# Antibody substitutions against a SelB winged-helix domain

The target is the elongation factor SelB fourth winged-helix domain-containing protein from Solirubrobacterales bacterium.

Target sequence: MRVDEGIVFAAESYRDMVERVVAHLKERETVTLAQVRDILGTSRRYAQALLEHMDQQRITRRVGDERVLRRR

Starting Fv, numbered sequentially along each chain: VH: QVQLQESGGGLVQPRGSLKLSCAASGFTLSSAPMNWVRQAPGKGLEWVARIFDSDIIEATYYADSVRDRFTISRDDSQSMLYLQMNNLKTEDTGIYYCVREYFFPQKDYWGQGTTLTVSS VL: DIQLTQSPSSLAVSAGEKVTMNCKSSQNLLFTPNGKAYLAWYRQKPGQSPKLLIYWESTRESGVPDRFTGSGSGTDFTLTISSVQAEDLAVYYCKQDSPPSTFGGGTKLEIK

Computed backbone of the complex, before any changes:
């Protein structure tokens, strides 16, 4: 799986990362970039790229400084 | 606080069926991946099944040793996790733990287990 | 499936001694974005459910004493207890965290 800025994920790694962010959103309703960095243990650049990809895939949407799950 | 309580274990003959339950409290059951993990007497831990709806990937996964015989499910309104076990074998004997999977910053929670004995 | 092989299967030491136990994975567990492996260590004391000690190869779970240290190299992982205490009597399992998860066979630690 390739996302913006030359970042590449293996298919299993991508699914695992998305699943972790989705689990947080199902429990807490919102997520910040800083929380995604903590959830994945990764850089700001990497976390931002994942969130932007999730927005593009219509999994999440931005609400101010946070993301929420896109309603079905 | 998170609590997990398994029930429904017992003595079953080979090729029998049994349904295990896990009552969950202190969190929204659908928000976390849930697992069954078993431990045969005197043996190590064996992952059995996992359920989590992400809409991105398959909601359920099974160990090869139980595929097509066991079904994991949940009832979110009652906050109950289930394991339906069919065509039981003596090798299925053990303690079955209900496990909420670790996602940082949350930690794994394990129930106390319920015992299944499969013998003739 | 990813197989985990733990060694030794058992060991006995005196309180205060350092112990090292190993876990070897059939596949590289490195999660490139954070540079850590998707490997966890669990402790199961007699008569109790397993408890998480270490996740992401080397990160201690909250409340786990500093004497527990995890390390590794993508396929070869080590749990070290720097000064064993009587309450460390347990079986220790490694687990890889990608679905479907798998456990190692365990290392039984006994205290003389």
């Amino acid at each position: 799986m390739r996302v913006d800025e030359g970042i590449v994920f293996a298919a299993e790694s991508y699914r695992d990362m998305v699943e972790r962010v989705v689990a947080h959103l199902k429990e807490r309703e919102t997520v910040t970039l800083a929380q995604v960095r903590d959830i994945l243990g990764t850089s700001r650049r990497y976390a931002q790229a994942l969130l932007e990809h999730m927005d593009q895939q219509r999994i999440t949407r931005r609400v101010g400084d946070e993301r929420v799950l896109r309603r079905r | 606080q998170v609590q997990l309580q398994e029930s429904g274990g017992g003595l079953v003959q080979p090729r029998g069926s049994l349904k295990l339950s896990c009552a969950a409290s202190g969190f929204t059951l659908s928000s976390a991946p849930m697992n069954w993990v078993r431990q045969a007497p005197g043996k190590g831990l064996e992952w059995v099944a996992r359920i989590f709806d992400s809409d991105i990937i398959e909601a359920t996964y099974y160990a090869d040793s139980v595929r097509d015989r066991f079904t994991i499910s949940r009832d979110d309104s009652q906050s109950m996790l289930y394991l339906q076990m069919n065509n039981l074998k003596t090798e299925d004997t053990g303690i079955y733990y209900c496990v909420r999977e670790y996602f940082f910053p949350q930690k794994d929670y394990w129930g106390q287990g319920t015992t299944l004995t499969v013998s003739s | 499936d990813i197989q985990l092989t733990q060694s030794p299967s058992s060991l006995a030491v005196s309180a205060g001694e350092k112990v090292t136990m190993n876990c070897k994975s059939s596949q590289n567990l490195l999660f490139t974005p954070n540079g850590k492996a998707y490997l966890a260590w669990y402790r199961q004391k007699p008569g109790q459910s397993p408890k998480l000690l270490i996740y992401w190869e080397s990160t201690r779970e909250s409340g786990v004493p500093d004497r527990f240290t995890g390390s590794g190299s993508g396929t070869d992982f080590t749990l070290t207890i720097s000064s064993v205490q009587a309450e460390d009597l347990a079986v220790y399992y490694c687990k890889q965290d990608s679905p479907p998860s798998t456990f190692g066979g365990g290392t039984k630690l006994e205290i003389k």

Every structure and binding effect described here is a computed prediction, and none has been measured.

## The heavy-chain loops and their light-chain partners

We begin with H:I57L/L:Y38Q (H: and L: mark the antibody's heavy and light chains; unprefixed residues are the target's). H:Ile57, in CDR-H2, rests against Arg15, while L:Tyr38, in CDR-L1, lies against Asp16 and hydrogen-bonds to it. So here's the deal with this mutant: it is predicted to bind better, and it becomes the reference, the design to beat. H:Leu57 reaches Glu19 as well as Arg15, and L:Gln38 keeps the hydrogen bond without the ring. Leucine's different branching may suit the helix surface, though either substitution could be responsible.

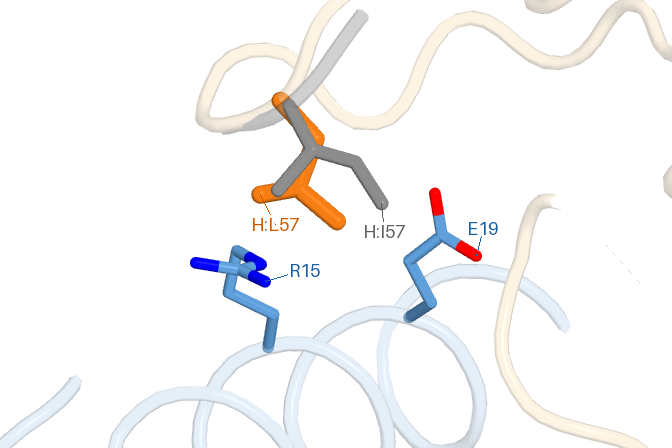
H:I57L beside Arg15 and Glu19, with the old side chain gray, the new one orange and target residues blue. In every panel, a dashed line is a polar contact in that particular model; some don't hold up in repeat predictions, and the text doesn't count them.

Next is H:S31A/H:I56A/H:F104R/L:P99L. H:Ser31 touches Lys26 and hydrogen-bonds to Glu27, H:Ile56 contacts Val18 and Ile59, H:Phe104 covers Asp38 and Ile39, and L:Pro99 only grazes Glu19. Bearing these substitutions, the binder is expected to bind more strongly, and all four carry forward. H:Arg104 hydrogen-bonds to the Asp38 backbone and L:Leu99 settles against Arg15. These gains plausibly outweigh what the alanines give up, the Glu27 hydrogen bond and the Val18 contact.

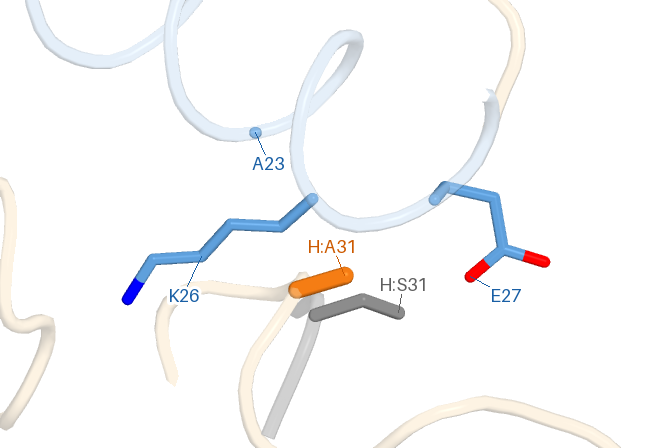
H:S31A with Ala23, Lys26 and Glu27.

In H:L57D/L:F31M, the outgoing H:Leu57 lies on Arg15 and Val18, and L:Phe31 spreads across Ser13, Asp16 and Met17. The modelled effect is a probable large impairment, so the reference stands. The antibody adopts a different pose, with H:Asp57 just brushing Gln35 and L:Met31 against Glu12, Ser13 and Asp16. Aspartate does not pair with Arg15, which suggests that position 57 uses the arginine's hydrocarbon stem more than its charge. Losing the light-chain ring may matter as much.

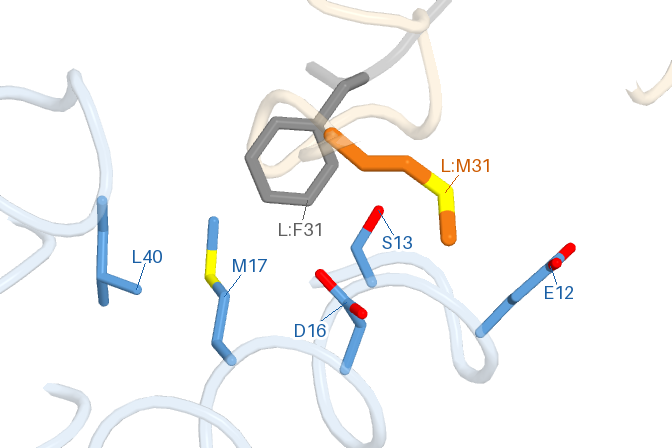
L:F31M with Glu12, Ser13, Asp16, Met17 and Leu40.

H:R104F/L:E57A removes the arginine that bonds to the Asp38 backbone, along with a CDR-L2 glutamate that has no steady target contact. With both present, the binder's predicted hold loosens, and neither is kept. H:Phe104 leans on Asp38 but its ring cannot supply that hydrogen bond, and L:Ala57 stays out of contact. The likelier cause is position 104, where a positive hydrogen-bond donor should suit the acidic neighborhood.

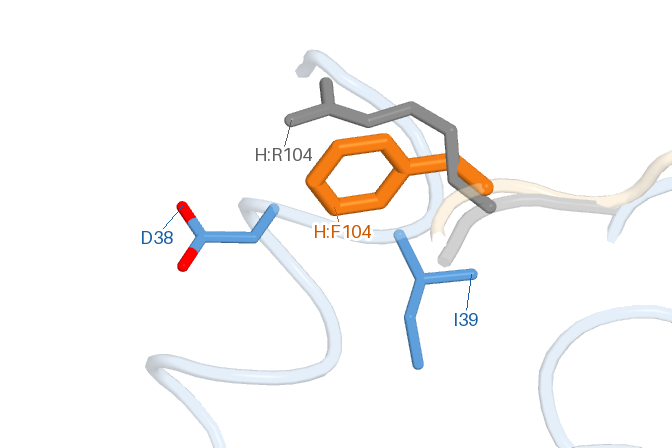
H:R104F with Asp38 and Ile39.

## CDR-H2 and the surrounding rim

H:D55W/H:A56P alters adjacent CDR-H2 residues: H:Asp55 has no lasting contact, and H:Ala56 touches Ile59. The model gives improved binding, making this the new reference. H:Trp55 lies against Arg72 at the target's C-terminus, H:Pro56 retains Ile59, and L:Thr32 picks up Tyr46. An indole is a good partner for arginine, and proline may stiffen the loop that presents it, although the two effects cannot be separated here.

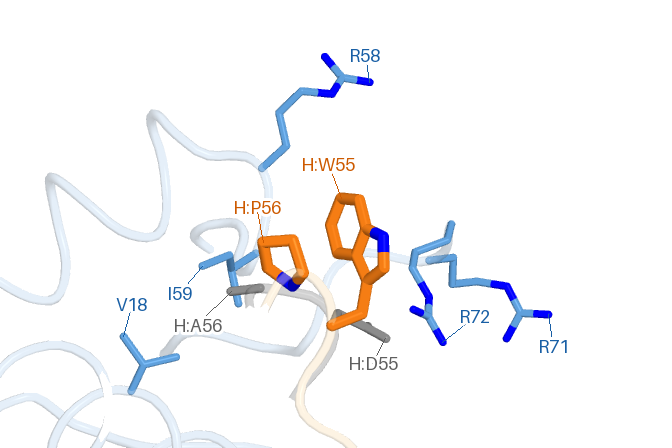
H:D55W/H:A56P with Val18, Arg58, Ile59, Arg71 and Arg72.

H:F52L/L:S98G trims H:Phe52, which spans Glu19, Val22 and Ala23, and L:Ser98, which touches Glu12. For this mutant the interface is predicted to bind far worse, and the reference is unchanged. No reliable pose emerges, so there are no new contacts to read. Leucine may be too small to cover the helix face as the ring does, and glycine could also loosen CDR-L3.

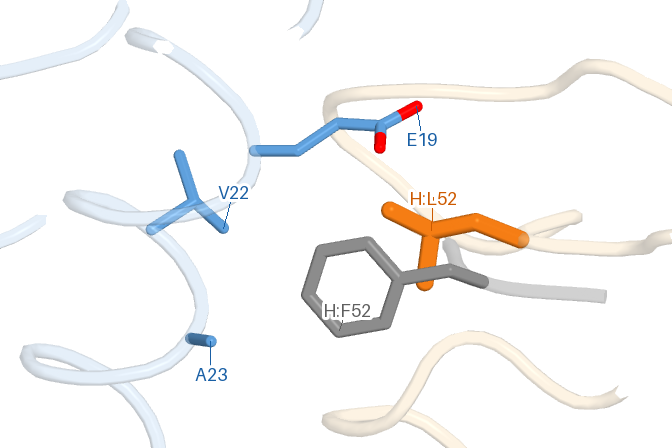
H:F52L with Glu19, Val22 and Ala23.

H:W55D/L:F31Q swaps two aromatics for polar residues, taking H:Trp55 off Arg72 and L:Phe31 off Ser13, Asp16 and Met17. Here the prediction is much worse binding, and the pair is dropped. The model cannot place the antibody with confidence. The rings sit on opposite sides of the site, so losing both may leave too little packing to fix an orientation.

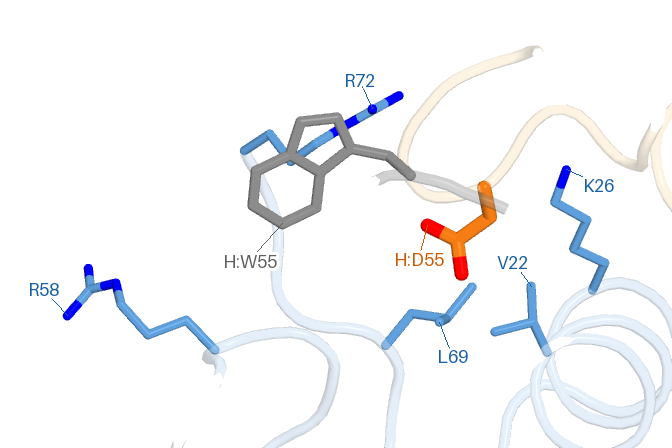
H:W55D laid onto the reference pose, with Val22, Lys26, Arg58, Leu69 and Arg72.

H:A31S/L:E61A restores serine where H:Ala31 touches Lys26 and Glu27, and removes a CDR-L2 glutamate with no regular target contact. With these substitutions the binder is computed to bind more strongly, and it takes over as the reference. H:Ser31 touches the same residues, and L:Ala61 remains away from the target. The gains are elsewhere: H:Arg104 reaches Gln35, H:Gln106 hydrogen-bonds to Arg20, and L:Thr32 makes a backbone hydrogen bond with Ser13, while a few other contacts lapse. The local contacts do not explain the result.

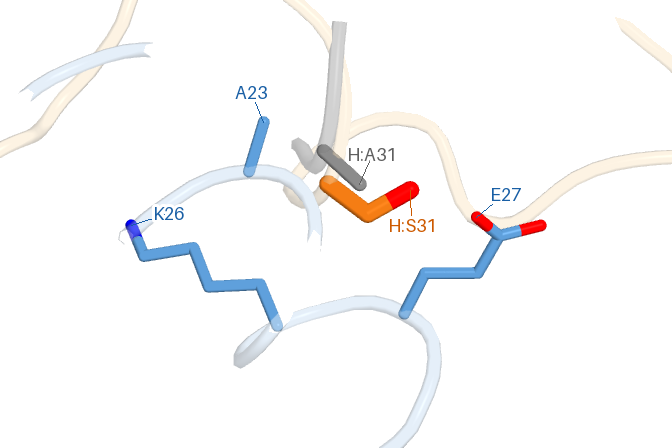
H:A31S with Ala23, Lys26 and Glu27.

H:R50L/H:L57I replaces H:Arg50, which forms a salt bridge with Glu19 but sits near the like-charged Arg15, and H:Leu57, which lies on Arg15 and Val18. A severe impairment is probable in the model, so we keep the reference. No dependable pose is found. Since the starting antibody accommodated H:Ile57, I suspect the lost salt bridge, which seems to be worth more than relief from Arg15 repulsion.

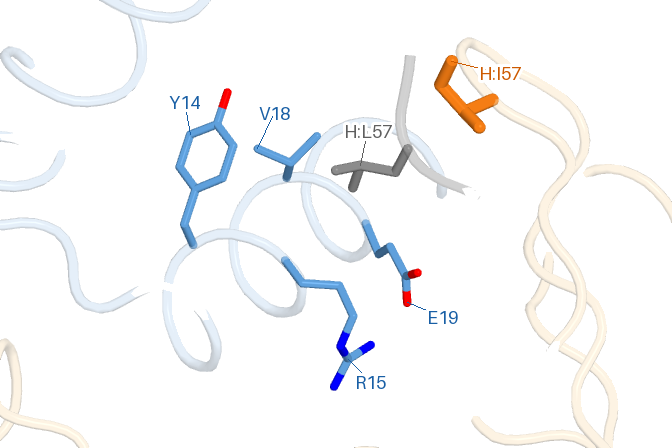
H:L57I laid onto the reference pose, with Tyr14, Arg15, Val18 and Glu19.

## CDR-H3 and CDR-L1

H:S30Y/H:F103Y/H:Q106D/L:F31G touches three loops. H:Ser30 skims Lys26, H:Phe103 rests on Arg20 and Ala23, H:Gln106 hydrogen-bonds to Arg20, and L:Phe31 covers Ser13, Asp16 and Met17. Given this set, the predicted hold loosens sharply, and none of it is kept. H:Tyr30 does contact Lys26, and H:Tyr103 adds His24 and a hydrogen bond to Glu27. But H:Asp106 loses Arg20 despite its complementary charge, L:Gly31 scarcely reaches Ser13, and L:Thr32 loses its bonds to that serine. The light-chain losses may well swamp whatever the tyrosines offer.

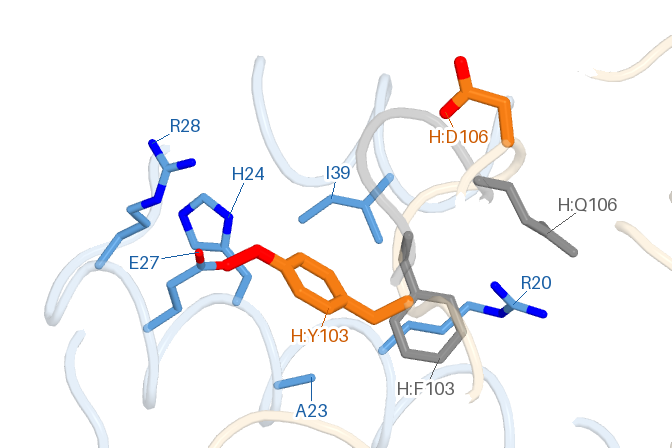
H:F103Y/H:Q106D with Arg20, Ala23, His24, Glu27, Arg28 and Ile39.

In H:R104N/L:P33V, the outgoing H:Arg104 now forms a salt bridge with Asp38 and lies along Gln35 and Ile39. L:Pro33 nestles among Met17, Thr42 and Tyr46, with a backbone hydrogen bond to Thr42. The model returns badly impaired binding, and the reference stays. The complex has no trustworthy pose. Asparagine lacks arginine's reach and charge, and valine lacks the ring that probably shapes CDR-L1; either could be enough.

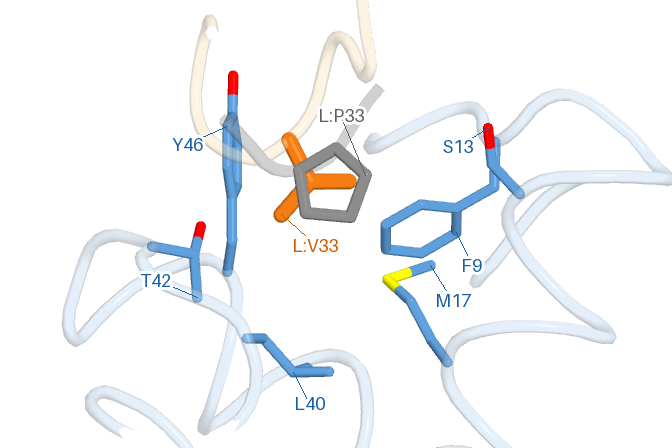
L:P33V with Phe9, Ser13, Met17, Leu40, Thr42 and Tyr46.

H:W55D/H:Y102D puts aspartates in place of H:Trp55, on Arg72, and H:Tyr102, which only brushes Glu27 and Arg28. The interface is expected to bind far worse, and the mutant is set aside. H:Asp55 just grazes Ile59, while H:Asp102 finds no steady partner. Neither forms a salt bridge with the nearby arginines, so the mutant apparently gives up aromatic surface for nothing.

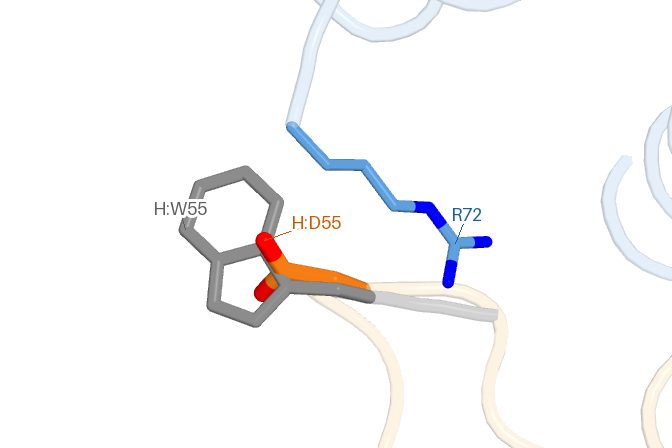
H:W55D with Arg72.

## The loops around the Arg15 helix

H:S54I/L:L99E changes H:Ser54, which touches Val22, and L:Leu99, which lies against Arg15. This one is predicted to bind much worse and goes no further. H:Ile54 reaches Val18, Glu19, Val22 and Ile59, but the contacts around it rearrange: H:Pro56 loses Ile59 and H:Ser31 loses Glu27. L:Glu99 makes only glancing contact with Glu12 and Arg15. The added bulk may displace CDR-H2, and glutamate may be unwelcome so close to the target's own acids.

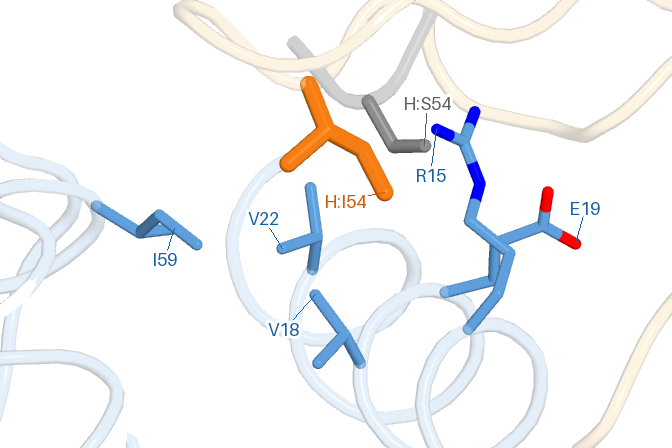
H:S54I with Arg15, Val18, Glu19, Val22 and Ile59.

H:W55D/L:L99R takes the tryptophan off Arg72 and the leucine off Arg15. Carrying both, the binder is modelled as binding far less strongly, so the reference holds. L:Arg99 forms salt bridges with Asp16 and Glu19, yet H:Asp55 hardly touches Ile59, and L:Asp97 loses its backbone hydrogen bond to Arg15. The new bridges do not rescue the mutant, though with the tryptophan also gone we cannot say that L:Arg99 is itself harmful.

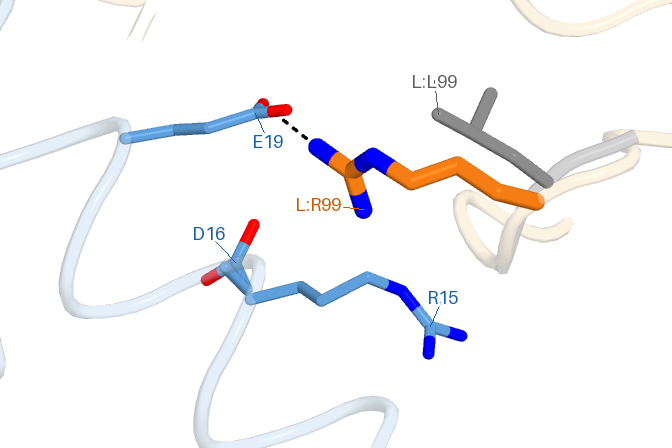
L:L99R with Arg15, Asp16 and Glu19.

H:S30D/H:L57Y/L:S98K/L:L99W replaces the two leucines on Arg15, of which H:Leu57 also touches Val18. It also changes H:Ser30, lightly touching Lys26, and L:Ser98, lightly touching Glu12 and Arg15. The computed verdict is a probable impairment, and the reference is retained. H:Tyr57 and L:Trp99 reach only the leucines' partners, H:Asp30 stays marginal, and L:Lys98 forms a salt bridge with Glu12. Meanwhile H:Ser54 loses Val22 and L:Phe31 loses Ser13, so the larger side chains may nudge their neighbors out of place.

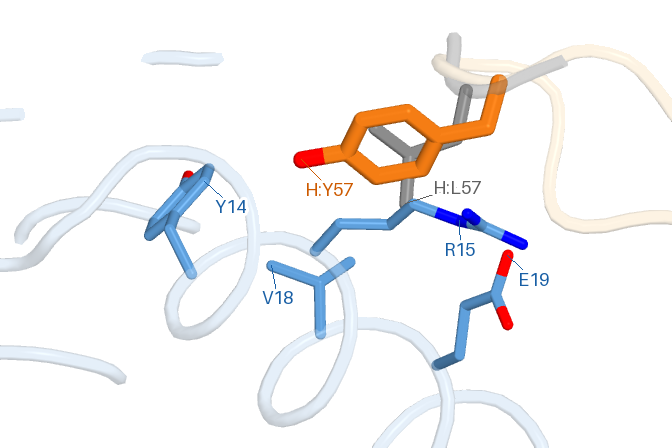
H:L57Y with Tyr14, Arg15, Val18 and Glu19.

## The surface from Gln35 to Tyr46

L:P33H/L:N34S alters the tip of CDR-L1, where L:Pro33 fits against Met17, Thr42 and Tyr46, and L:Asn34 skims Leu40 and Gly41. With this pair in place, the predicted hold weakens greatly, and it is not adopted. The model settles on no convincing pose. As with valine, the likely trouble is losing proline's compact ring and backbone constraint, though the serine could contribute.

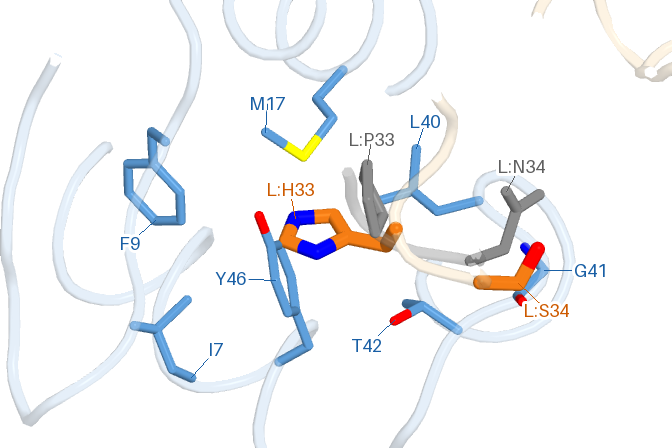
L:P33H/L:N34S laid onto the reference pose, with Ile7, Phe9, Met17, Leu40, Gly41, Thr42 and Tyr46.

H:W55D/H:R104L removes the tryptophan on Arg72 and the arginine that bridges to Asp38 while touching Gln35 and Ile39. The prediction is heavily impaired binding, leaving the reference in place. H:Asp55 has only faint contact with Ile59 and Arg72, and H:Leu104 with His24. The hydrogen bonds from H:Gln106 to Arg20 and from L:Thr32 to Ser13 also disappear, suggesting that losing these two anchors unsettles the wider interface.

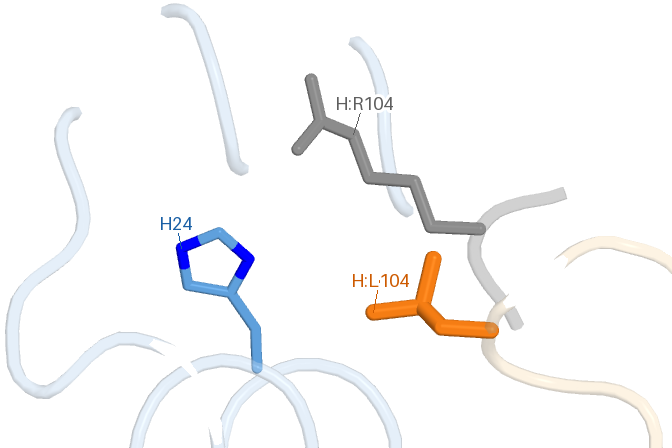
H:R104L with His24, the reference binder laid onto the mutant's pose.

## What the target asks of a binder

The best design is the reference established by H:A31S/L:E61A. It differs from the start by H:D55W/H:I56P/H:I57L/H:F104R/L:Y38Q/L:E61A/L:P99L, and is predicted to bind far better, with a confidently modelled interface.

Final Fv: VH: QVQLQESGGGLVQPRGSLKLSCAASGFTLSSAPMNWVRQAPGKGLEWVARIFDSWPLEATYYADSVRDRFTISRDDSQSMLYLQMNNLKTEDTGIYYCVREYFRPQKDYWGQGTTLTVSS VL: DIQLTQSPSSLAVSAGEKVTMNCKSSQNLLFTPNGKAQLAWYRQKPGQSPKLLIYWESTRASGVPDRFTGSGSGTDFTLTISSVQAEDLAVYYCKQDSLPSTFGGGTKLEIK

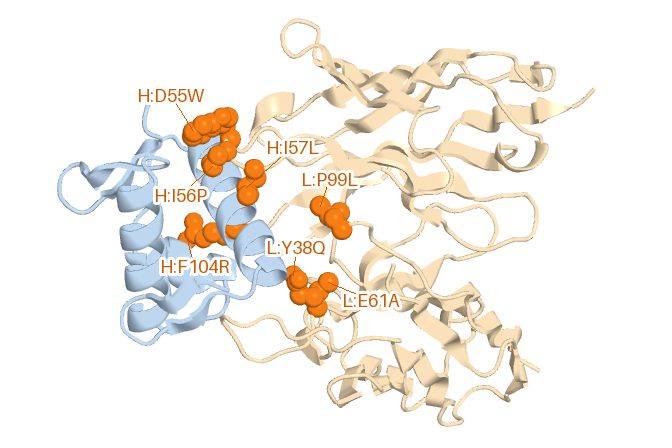
The whole final complex, with the target pale blue, the binder pale orange and side chains that differ from the start as orange spheres.

The predictions favor covering the helix from Ser13 to Glu27 with aromatic and medium-sized aliphatic side chains. That means H:Phe52 over Glu19, Val22 and Ala23, H:Phe103 on Arg20 and Ala23, L:Phe31 over Ser13, Asp16 and Met17, and H:Leu57 and L:Leu99 against Arg15. At the edges, they favor H:Trp55 on Arg72, H:Pro56 on Ile59, and L:Pro33 among Met17, Thr42 and Tyr46.

The favored polar contacts are long, basic side chains reaching the target's acids, H:Arg50 to Glu19 and H:Arg104 to Asp38, supported by neutral hydrogen bonds from L:Gln38 to Asp16, H:Gln106 to Arg20 and L:Thr32 to Ser13.

They disfavor introducing acids just because a target arginine is near, giving up the rings at H:52, H:55, L:31 or L:33, and adding bulk at H:54 or around Arg15. Every mutant combines substitutions, so these preferences are inferred from patterns, and no single residue's contribution is isolated.